Designing an antibody Fv against XapR

The target is the HTH-type transcriptional regulator XapR from Companilactobacillus bobalius.

Target sequence: MELRVLRYFQAVASELNFSRAAEKLHVSQPTISRQLKDLEDEVGVTLIKRGGRSIELTSEGEYFSNQVNQILALTDKTLDNM

Starting Fv, numbered sequentially along each chain: VH: QVQLQESGPGLVKPSETLSLTCTVSGGSSIIFPQIYGWIRQPPGKGLEWIGSIDTRGNTNYNPSLKSRVTISVDTSKNQFSLKMNSMTAADTAVYYCARINIYIPGKDSDPRDHYLAYWGQGTLVTVSS VL: QSALTQPPSVSGAPGQRVAISCTGSSADIGAGYAVHWYQQLPRTAPKLLIYGNDERPSGVPDRFSGSQSGTSASLVITGLQPEDEADYFCQSNDAINKAIVFGTGTKVTVL

The predicted pose of the binder on its target:
């Protein structure tokens, strides 16, 4: 689990749109989609529902988003204090 | 990647208890409870799910085997185990351990859907007098 | 608990398309559970091939595809290769027993 993939997840969780998240992060949509499927496989549960007209988070995805936001905020604070 | 390895005796006498251990390495997540399972396959035959356990100790067993199966987990060792009592020749099989992922459909509020994402290499257990 | 039904064998020449059916009941596939597929090469452990009816894990070629309708599912192999000769098992979940249920297995032979 890398910080880069957590930032991909954070962007998708915020935008609820793979294309907008990919644009915001300056990566391809296929790259972000594949990396998030690998993340779901690593954690062992679906985080992002893709079966409807729009994407949404699972309840596990909402929990993980809150944890990711805290992890990334701590990381950013640590780098700023250096 | 997650890796699983079965260990235990390859030969069991009739009426005795089978005891197997699975050691898990490479990518355990502490954010969500992990789910593990035991599956068996008689030589030349199909697959049978024996039971599952999560890292909190919650178990679910195949109803046909439930009376003689116990699955346990030791999270400090990254291990889970299978005990199966009263072994017979019909229990001769390759025994696999696996990590179970949960699939959540986009339009279905329930059910939670289990699948076997990673498999051990398997260990042959022969029941013979 | 009932097994999911698969044909015992299918065959095809290299480059051809083969399909494997998986038939369940109202208690499993028909209750909204997805179908997952495993490939078992000779003398090896099963390996996940398709999950969630149609999702491919990383490393699985796109010539493998899955679908589900009603109480049945199908695995399709296009561009059949000699290395695809294996046993294939479908799997779902049973609402009544909350159990993992496997298919009867299909041997794919490459002519």
């Amino acid at each position: 689990m890398e910080l880069r993939v957590l930032r991909y997840f954070q962007a998708v969780a915020s935008e609820l749109n793979f294309s907008r998240a990919a644009e915001k992060l300056h990566v391809s949509q296929p790259t972000i989609s594949r990396q998030l499927k690998d993340l779901e496989d690593e954690v062992g549960v679906t985080l992002i529902k893709r079966g409807g007209r729009s994407i949404e988070l699972t309840s596990e995805g909402e929990y993980f988003s809150n944890q990711v936001n805290q992890i990334l905020a701590l990381t950013d604070k640590t780098l700023d204090n250096m | 990647q997650v890796q699983l390895q079965e260990s235990g005796p390859g030969l069991v006498k009739p009426s005795e208890t089978l005891s197997l251990t699975c050691t898990v390495s490479g990518g355990s997540s502490i954010i969500f409870p992990q789910i593990y399972g035991w599956i068996r396959q008689p030589p030349g035959k199909g697959l049978e799910w024996i039971g599952s356990i999560d890292t909190r100790g919650n178990t679910n067993y195949n109803p046909s085997l439930k009376s003689r199966v116990t699955i346990s987990v030791d999270t400090s060792k990254n291990q889970f185990s299978l005990k199966m009592n009263s072994m017979t020749a019909a229990d001769t099989a390759v025994y696999y351990c696996a990590r179970i992922n949960i699939y959540i459909p986009g339009k279905d509020s329930d059910p939670r859907d289990h699948y076997l994402a990673y498999w051990g290499q398997g260990t042959l257990v022969t029941v013979s007098s | 608990q009932s097994a999911l039904t698969q044909p015992p064998s299918v065959s095809g020449a290299p480059g051809q398309r083969v399909a494997i059916s998986c038939t369940g009941s109202s208690a499993d596939i028909g209750a909204g559970y997805a179908v997952h597929w495993y490939q078992q090469l000779p003398r090896t452990a099963p390996k996940l091939l398709i999950y969630g009816n149609d999702e491919r894990p990383s490393g699985v070629p796109d010539r493998f595809s899955g679908s589900q309708s009603g109480t049945s599912a199908s695995l399709v192999i296009t561009g059949l290769q000699p290395e695809d000769e294996a046993d294939y098992f479908c799997q779902s979940n049973d609402a009544i027993n909350k159990a993992i249920v496997f298919g009867t297995g299909t041997k794919v032979t490459v002519l």

All structures and binding effects here are computed, and none has been tested by experiment.

1. Problem: What do heavy-chain Gln34→Ile and Arg99→Asn do? Solution: Predicted affinity is far lower. Gln34 and Arg99 hydrogen-bond to the target backbone, at Val43 and at Asp41 and Glu42 respectively, and the variant cannot be placed reliably. Isoleucine has no polar side chain and asparagine has less reach, so either edit could be responsible.

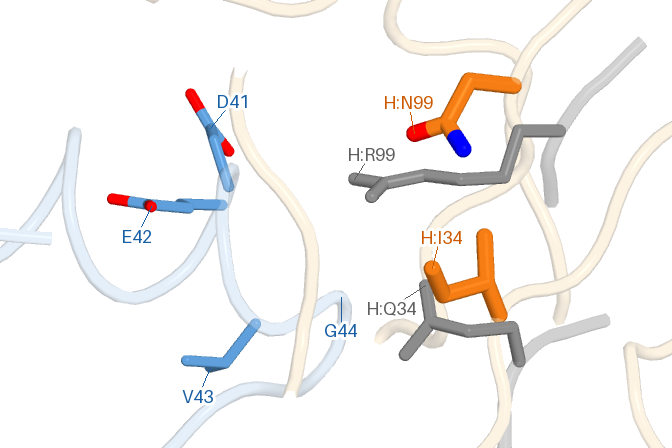
Heavy-chain Arg99→Asn and Gln34→Ile near target Asp41 to Gly44, with old side chains gray, new ones orange and target residues blue. Only one of the repeated predictions is pictured each time, with dashes for its possible hydrogen bonds; the text follows the consensus of the predictions, so the two can differ.

2. Problem: How does heavy-chain Ile102→Val, in CDR-H3, fare? Solution: The modelled interface improves, and this variant becomes the working design. Both residues pair their backbone with target Gly44 and Thr46 and lie against Val45, so local contacts do not explain the gain. Elsewhere, heavy-chain Ser29 settles against target Val43, which may contribute.

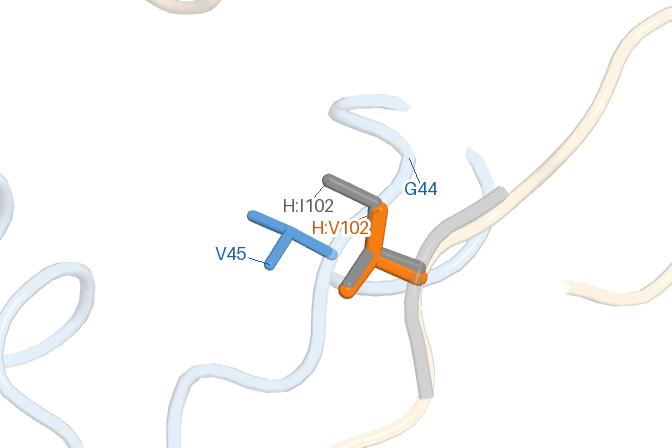
Heavy-chain Ile102→Val beside target Gly44 and Val45.

3. Problem: What follows from heavy-chain Gly106→Glu with light-chain Ser58→His? Solution: The pair is computed to be unfavorable. Glu106 rests on target Gly51, where glycine offered little contact, but His58 loses serine's hydrogen bond to target Asp38. That loss may outweigh the added packing.

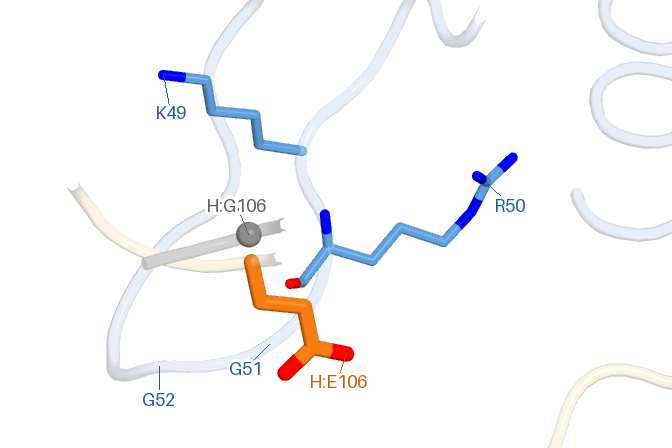
Heavy-chain Gly106→Glu near target Lys49 to Gly52.

4. Problem: What about heavy-chain Ser29→Tyr and Ile31→Gln, in CDR-H1? Solution: The modelled interface deteriorates. Packing against target Val43 and Phe64 gives way to glancing contacts with Met1, Tyr63 and Gln67. Polar glutamine probably suits this largely hydrophobic patch poorly, though the tyrosine may also cost something.

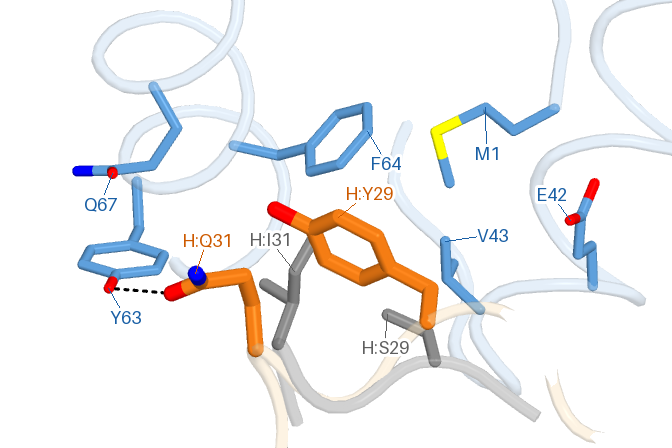
Heavy-chain Ile31→Gln and Ser29→Tyr near target Met1, Val43, Tyr63, Phe64 and Gln67.

5. Problem: How do heavy-chain Ile104→Gly and light-chain Tyr51→Ile affect the design? Solution: Predicted affinity is much lower, with no dependable binding arrangement. Glycine removes the CDR-H3 side chain that fits against target Val45, Thr46 and Thr58, and may loosen the loop. Framework Tyr51 only grazes target Lys37, but it could have a structural role.

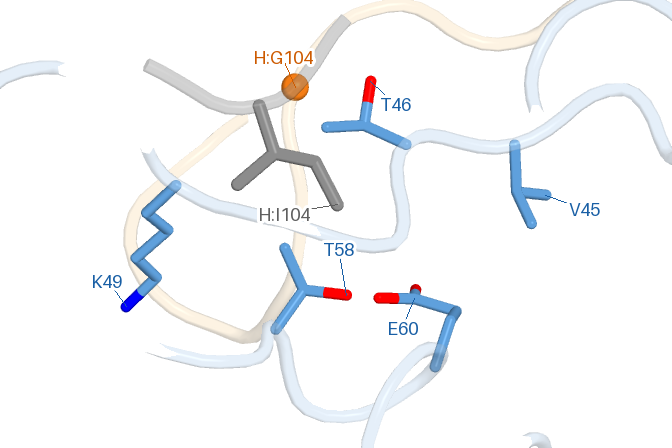
Heavy-chain Ile104→Gly near target Val45, Thr46 and Thr58.

6. Problem: What does heavy-chain Ile31→Phe do? Solution: Predicted affinity is higher, and the edit is kept. Isoleucine meets only target Phe64, whereas phenylalanine also reaches Met1, Gln67 and Ile71. The broad aromatic ring appears to cover more of this mostly nonpolar surface.

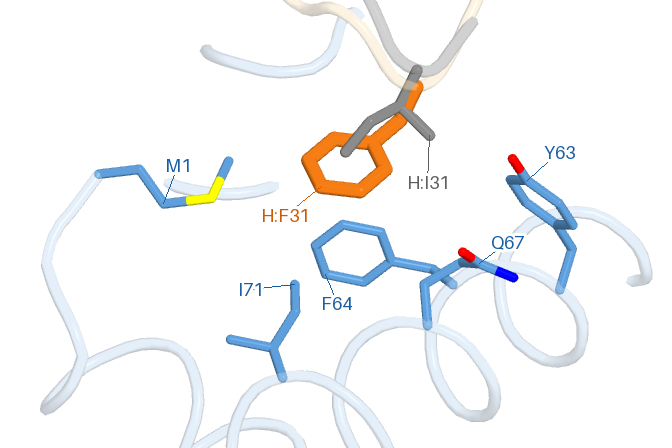
Heavy-chain Ile31→Phe near target Met1, Phe64, Gln67 and Ile71.

7. Problem: What happens with heavy-chain Ser29→Gly and Phe31→Leu? Solution: The modelled interface deteriorates. Gly29 gives up the contact with target Val43, and Leu31 merely brushes target Tyr63 and Gln67 in place of the ring's broad packing. Hydrophobicity alone may not suffice at position 31, although the two effects are not separated.

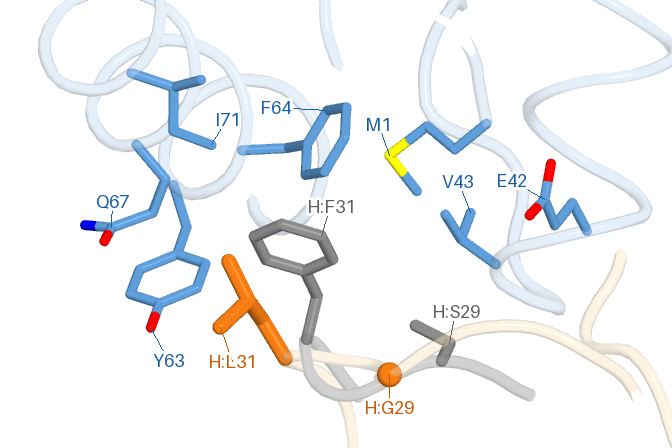
Heavy-chain Phe31→Leu and Ser29→Gly near target Val43, Tyr63, Phe64 and Gln67.

8. Problem: How do heavy-chain Ser29→Arg and Tyr103→Ser fare? Solution: Together they are computed to be unfavorable. Arg29 loses serine's contact with target Val43. Position 103 skims target Thr46 either way, but neighboring heavy-chain Ile104 stops packing against that threonine, so the tyrosine may help shape CDR-H3.

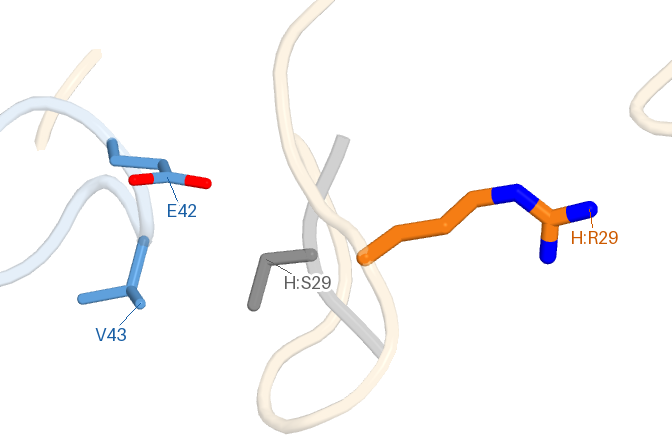
Heavy-chain Ser29→Arg near target Glu42 and Val43.

9. Problem: What is the effect of heavy-chain Ile104→Leu? Solution: Predicted affinity is far lower. Isoleucine sits against target Thr46 and Thr58, with a backbone hydrogen bond to Thr46, while the leucine variant has no trustworthy placement. As the two are isomers, the point of branching seems to matter.

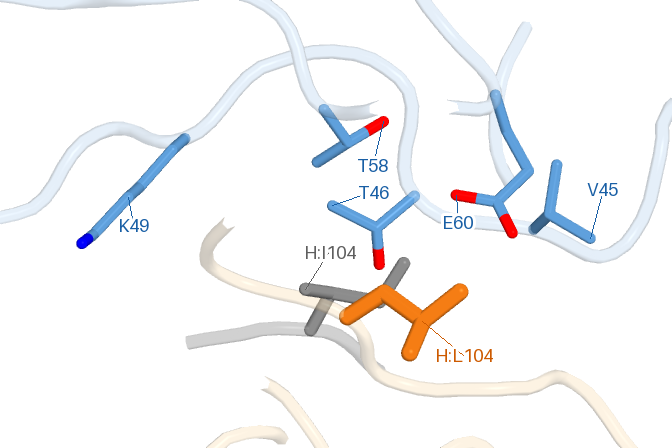
Heavy-chain Ile104→Leu near target Val45, Thr46 and Thr58.

10. Problem: What comes of heavy-chain Gly106→Ser with light-chain Pro57→Arg? Solution: The modelled interface improves, and both edits enter the working design. Neither old residue offers much contact. Ser106 now hydrogen-bonds to the backbone of target Arg50 and Gly51, and Arg57, in CDR-L2, forms a salt bridge with target Asp41. Heavy-chain Asn101 also gains a bond to that aspartate's backbone. Either edit or both may supply the benefit.

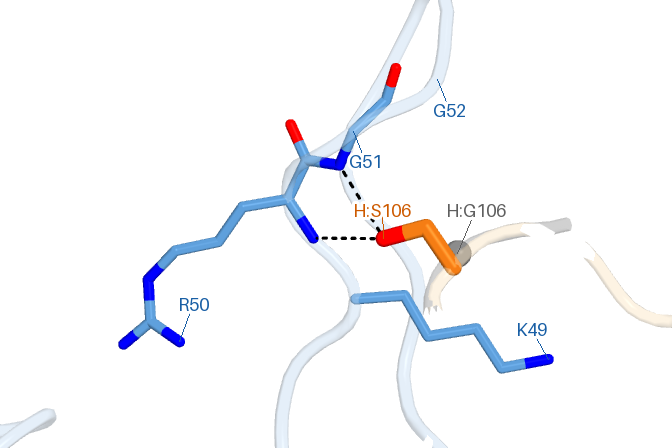
Heavy-chain Gly106→Ser near target Lys49 to Gly52.

11. Problem: What do heavy-chain Val102→Tyr and Ser106→Trp do? Solution: Predicted affinity is lower. Tyr102 retains valine's contacts, while Trp106 trades serine's hydrogen bonds for packing against target Lys49, Gly51 and Gly52. This loop may prefer a small polar partner, though tyrosine's bulk could also matter.

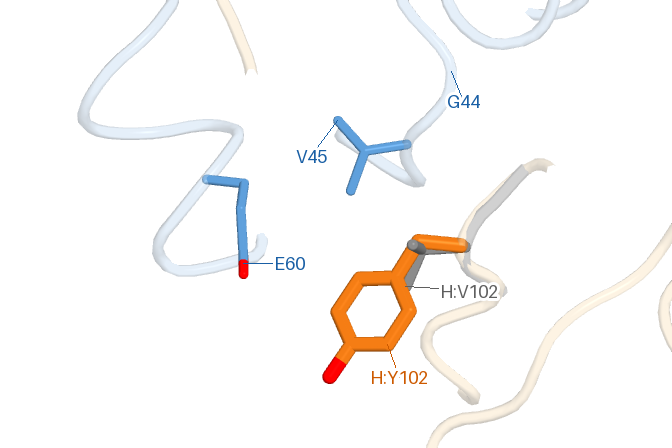
Heavy-chain Val102→Tyr near target Gly44, Val45 and Glu60.

12. Problem: How does heavy-chain Phe31→Thr fare? Solution: The edit is computed to be unfavorable. Packing with target Met1, Phe64, Gln67 and Ile71 disappears, and nothing lasting replaces it. Threonine is probably too short and polar to span the patch.

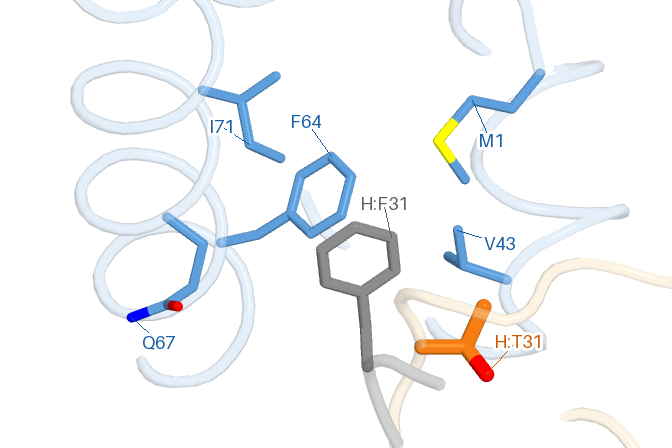
Heavy-chain Phe31→Thr near target Met1, Phe64, Gln67 and Ile71.

13. Problem: What happens with heavy-chain Ser106→Thr? Solution: The modelled interface deteriorates sharply. The hydrogen bonds to target Arg50 and Gly51 vanish, leaving only a faint touch on Lys49. Threonine still has a hydroxyl, so its extra methyl may alter how the loop sits in this particular design.

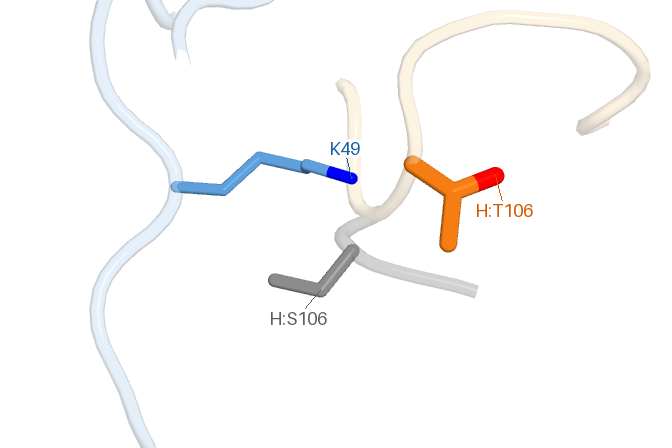
Heavy-chain Ser106→Thr near target Lys49, with the old binder superimposed on the new pose.

14. Problem: What about heavy-chain Val102→Ile and Asp113→Ser? Solution: Predicted affinity is higher, and both edits are carried forward, restoring the original residue at 102. Ile102 makes the same contacts as valine with target Gly44, Val45 and Thr46, and heavy-chain position 113 has no persistent target contact before or after. The contacts leave this gain unexplained.

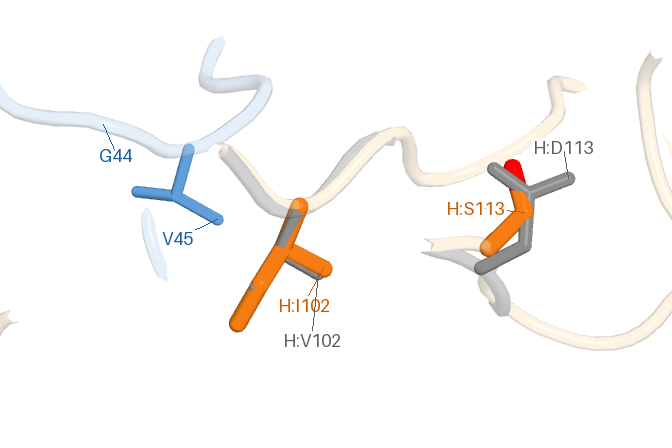
Heavy-chain Val102→Ile and Asp113→Ser with target Gly44 and Val45.

15. Problem: What follows from heavy-chain Ser106→Thr with Tyr118→Leu? Solution: This combination is computed to be unfavorable. Here Thr106 keeps serine's hydrogen bond to target Gly51 and adds packing, so threonine can fit. Leu118 loses tyrosine's hydrogen bond and packing with target Asp41, a plausible cost, though threonine's earlier result means it cannot be cleared.

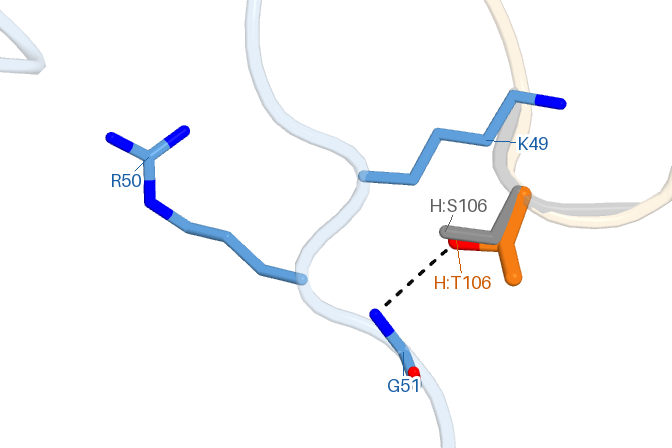
Heavy-chain Ser106→Thr near target Lys49, Arg50 and Gly51.

16. Problem: What does heavy-chain Ile104→Leu do in the present working design? Solution: Predicted affinity is again lower, though less drastically. Leucine keeps the backbone bond to target Thr46 and contact with Thr58 and Glu60, but no longer nestles against Val45 and Thr46. Heavy-chain Ile102 also loses one bond to target Thr46, suggesting that isoleucine at 104 helps seat the whole segment.

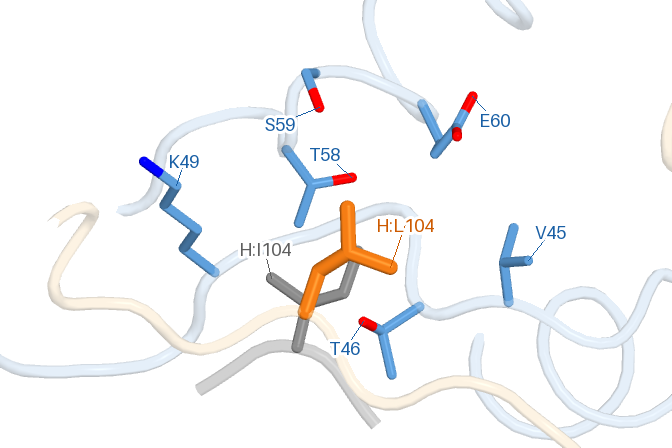
Heavy-chain Ile104→Leu near target Val45, Thr46, Thr58 and Glu60.

17. Problem: How does heavy-chain Ser28→Ala fare? Solution: Predicted affinity is essentially unchanged, and the working design keeps serine. Neither residue at this CDR-H1 position steadily engages the target, so the hydroxyl probably contributes little.

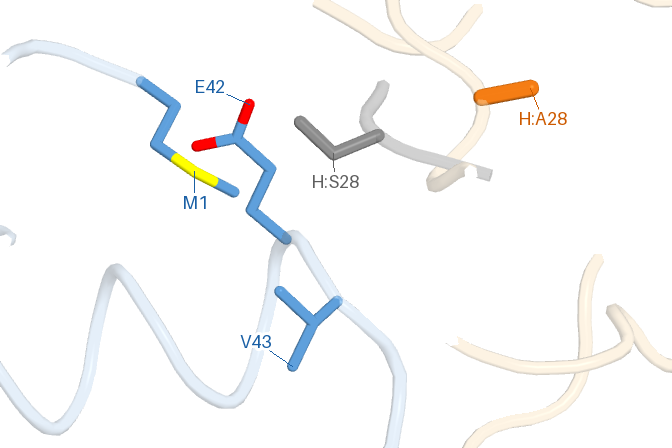
Heavy-chain Ser28→Ala with target Met1, Glu42 and Val43.

18. Problem: What comes of heavy-chain Arg99→Lys and Asn101→Asp? Solution: The modelled interface deteriorates greatly. Lys99 bonds to the backbone of target Asp41 but misses Glu42, whereas arginine reaches both. Asp101 stays against target Gly44 but replaces a hydrogen bond to Asp41 with a nearby negative charge. Repulsion and lost bonds probably both contribute, despite new packing between heavy-chain Ser106 and target Gly51.

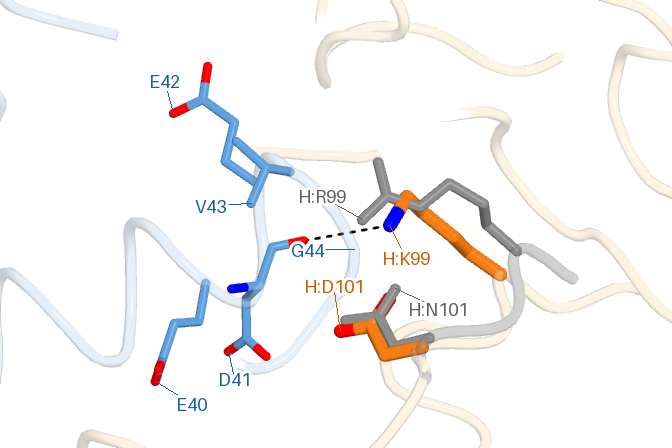
Heavy-chain Asn101→Asp and Arg99→Lys near target Glu40 to Gly44.

The best design overall is variant 14, with far higher predicted affinity than the start and a confidently modelled interface. It carries heavy-chain Ile31→Phe, Gly106→Ser and Asp113→Ser, plus light-chain Pro57→Arg.

Final Fv: VH: QVQLQESGPGLVKPSETLSLTCTVSGGSSIFFPQIYGWIRQPPGKGLEWIGSIDTRGNTNYNPSLKSRVTISVDTSKNQFSLKMNSMTAADTAVYYCARINIYIPSKDSDPRSHYLAYWGQGTLVTVSS VL: QSALTQPPSVSGAPGQRVAISCTGSSADIGAGYAVHWYQQLPRTAPKLLIYGNDERRSGVPDRFSGSQSGTSASLVITGLQPEDEADYFCQSNDAINKAIVFGTGTKVTVL

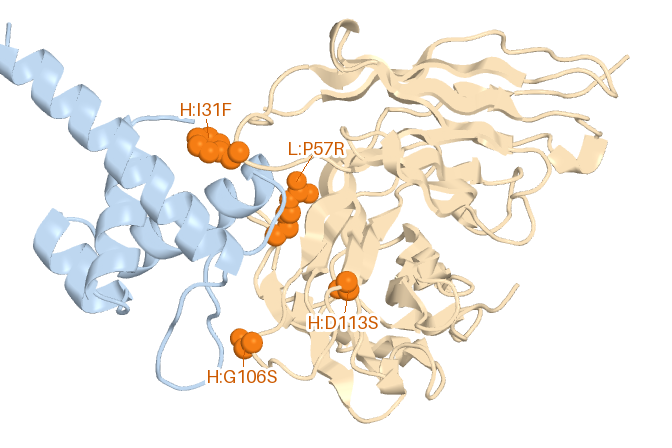
The whole final complex, with the target pale blue, the binder pale orange and side chains that differ from the start as orange spheres.

The predictions favor aromatic cover for the target's hydrophobic patch around Phe64, supplied by heavy-chain Phe31 and the unedited Phe32. Along target Gly44 to Thr46, they favor backbone pairing through isoleucine or valine at heavy-chain 102, with isoleucine at 104. Serine is the preferred residue tried at heavy-chain 106, where it bonds to the backbone of target Gly51.

Around target Asp41 to Val43, the models favor hydrogen-bond donors and positive charge: heavy-chain Gln34, Arg99, Asn101 and Tyr118, and light-chain Arg57. Further salt bridges join heavy-chain Asp108 and Arg112 and light-chain Glu55 to target Lys49, Glu60 and Lys37 respectively, while light-chain Ser58 bonds to target Asp38.

On the heavy chain, the predictions argue against a small polar residue at 31, leucine at 104 and threonine at 106. Less certainly, because the evidence comes from paired edits, they discourage removing donors or adding negative charge near target Asp41.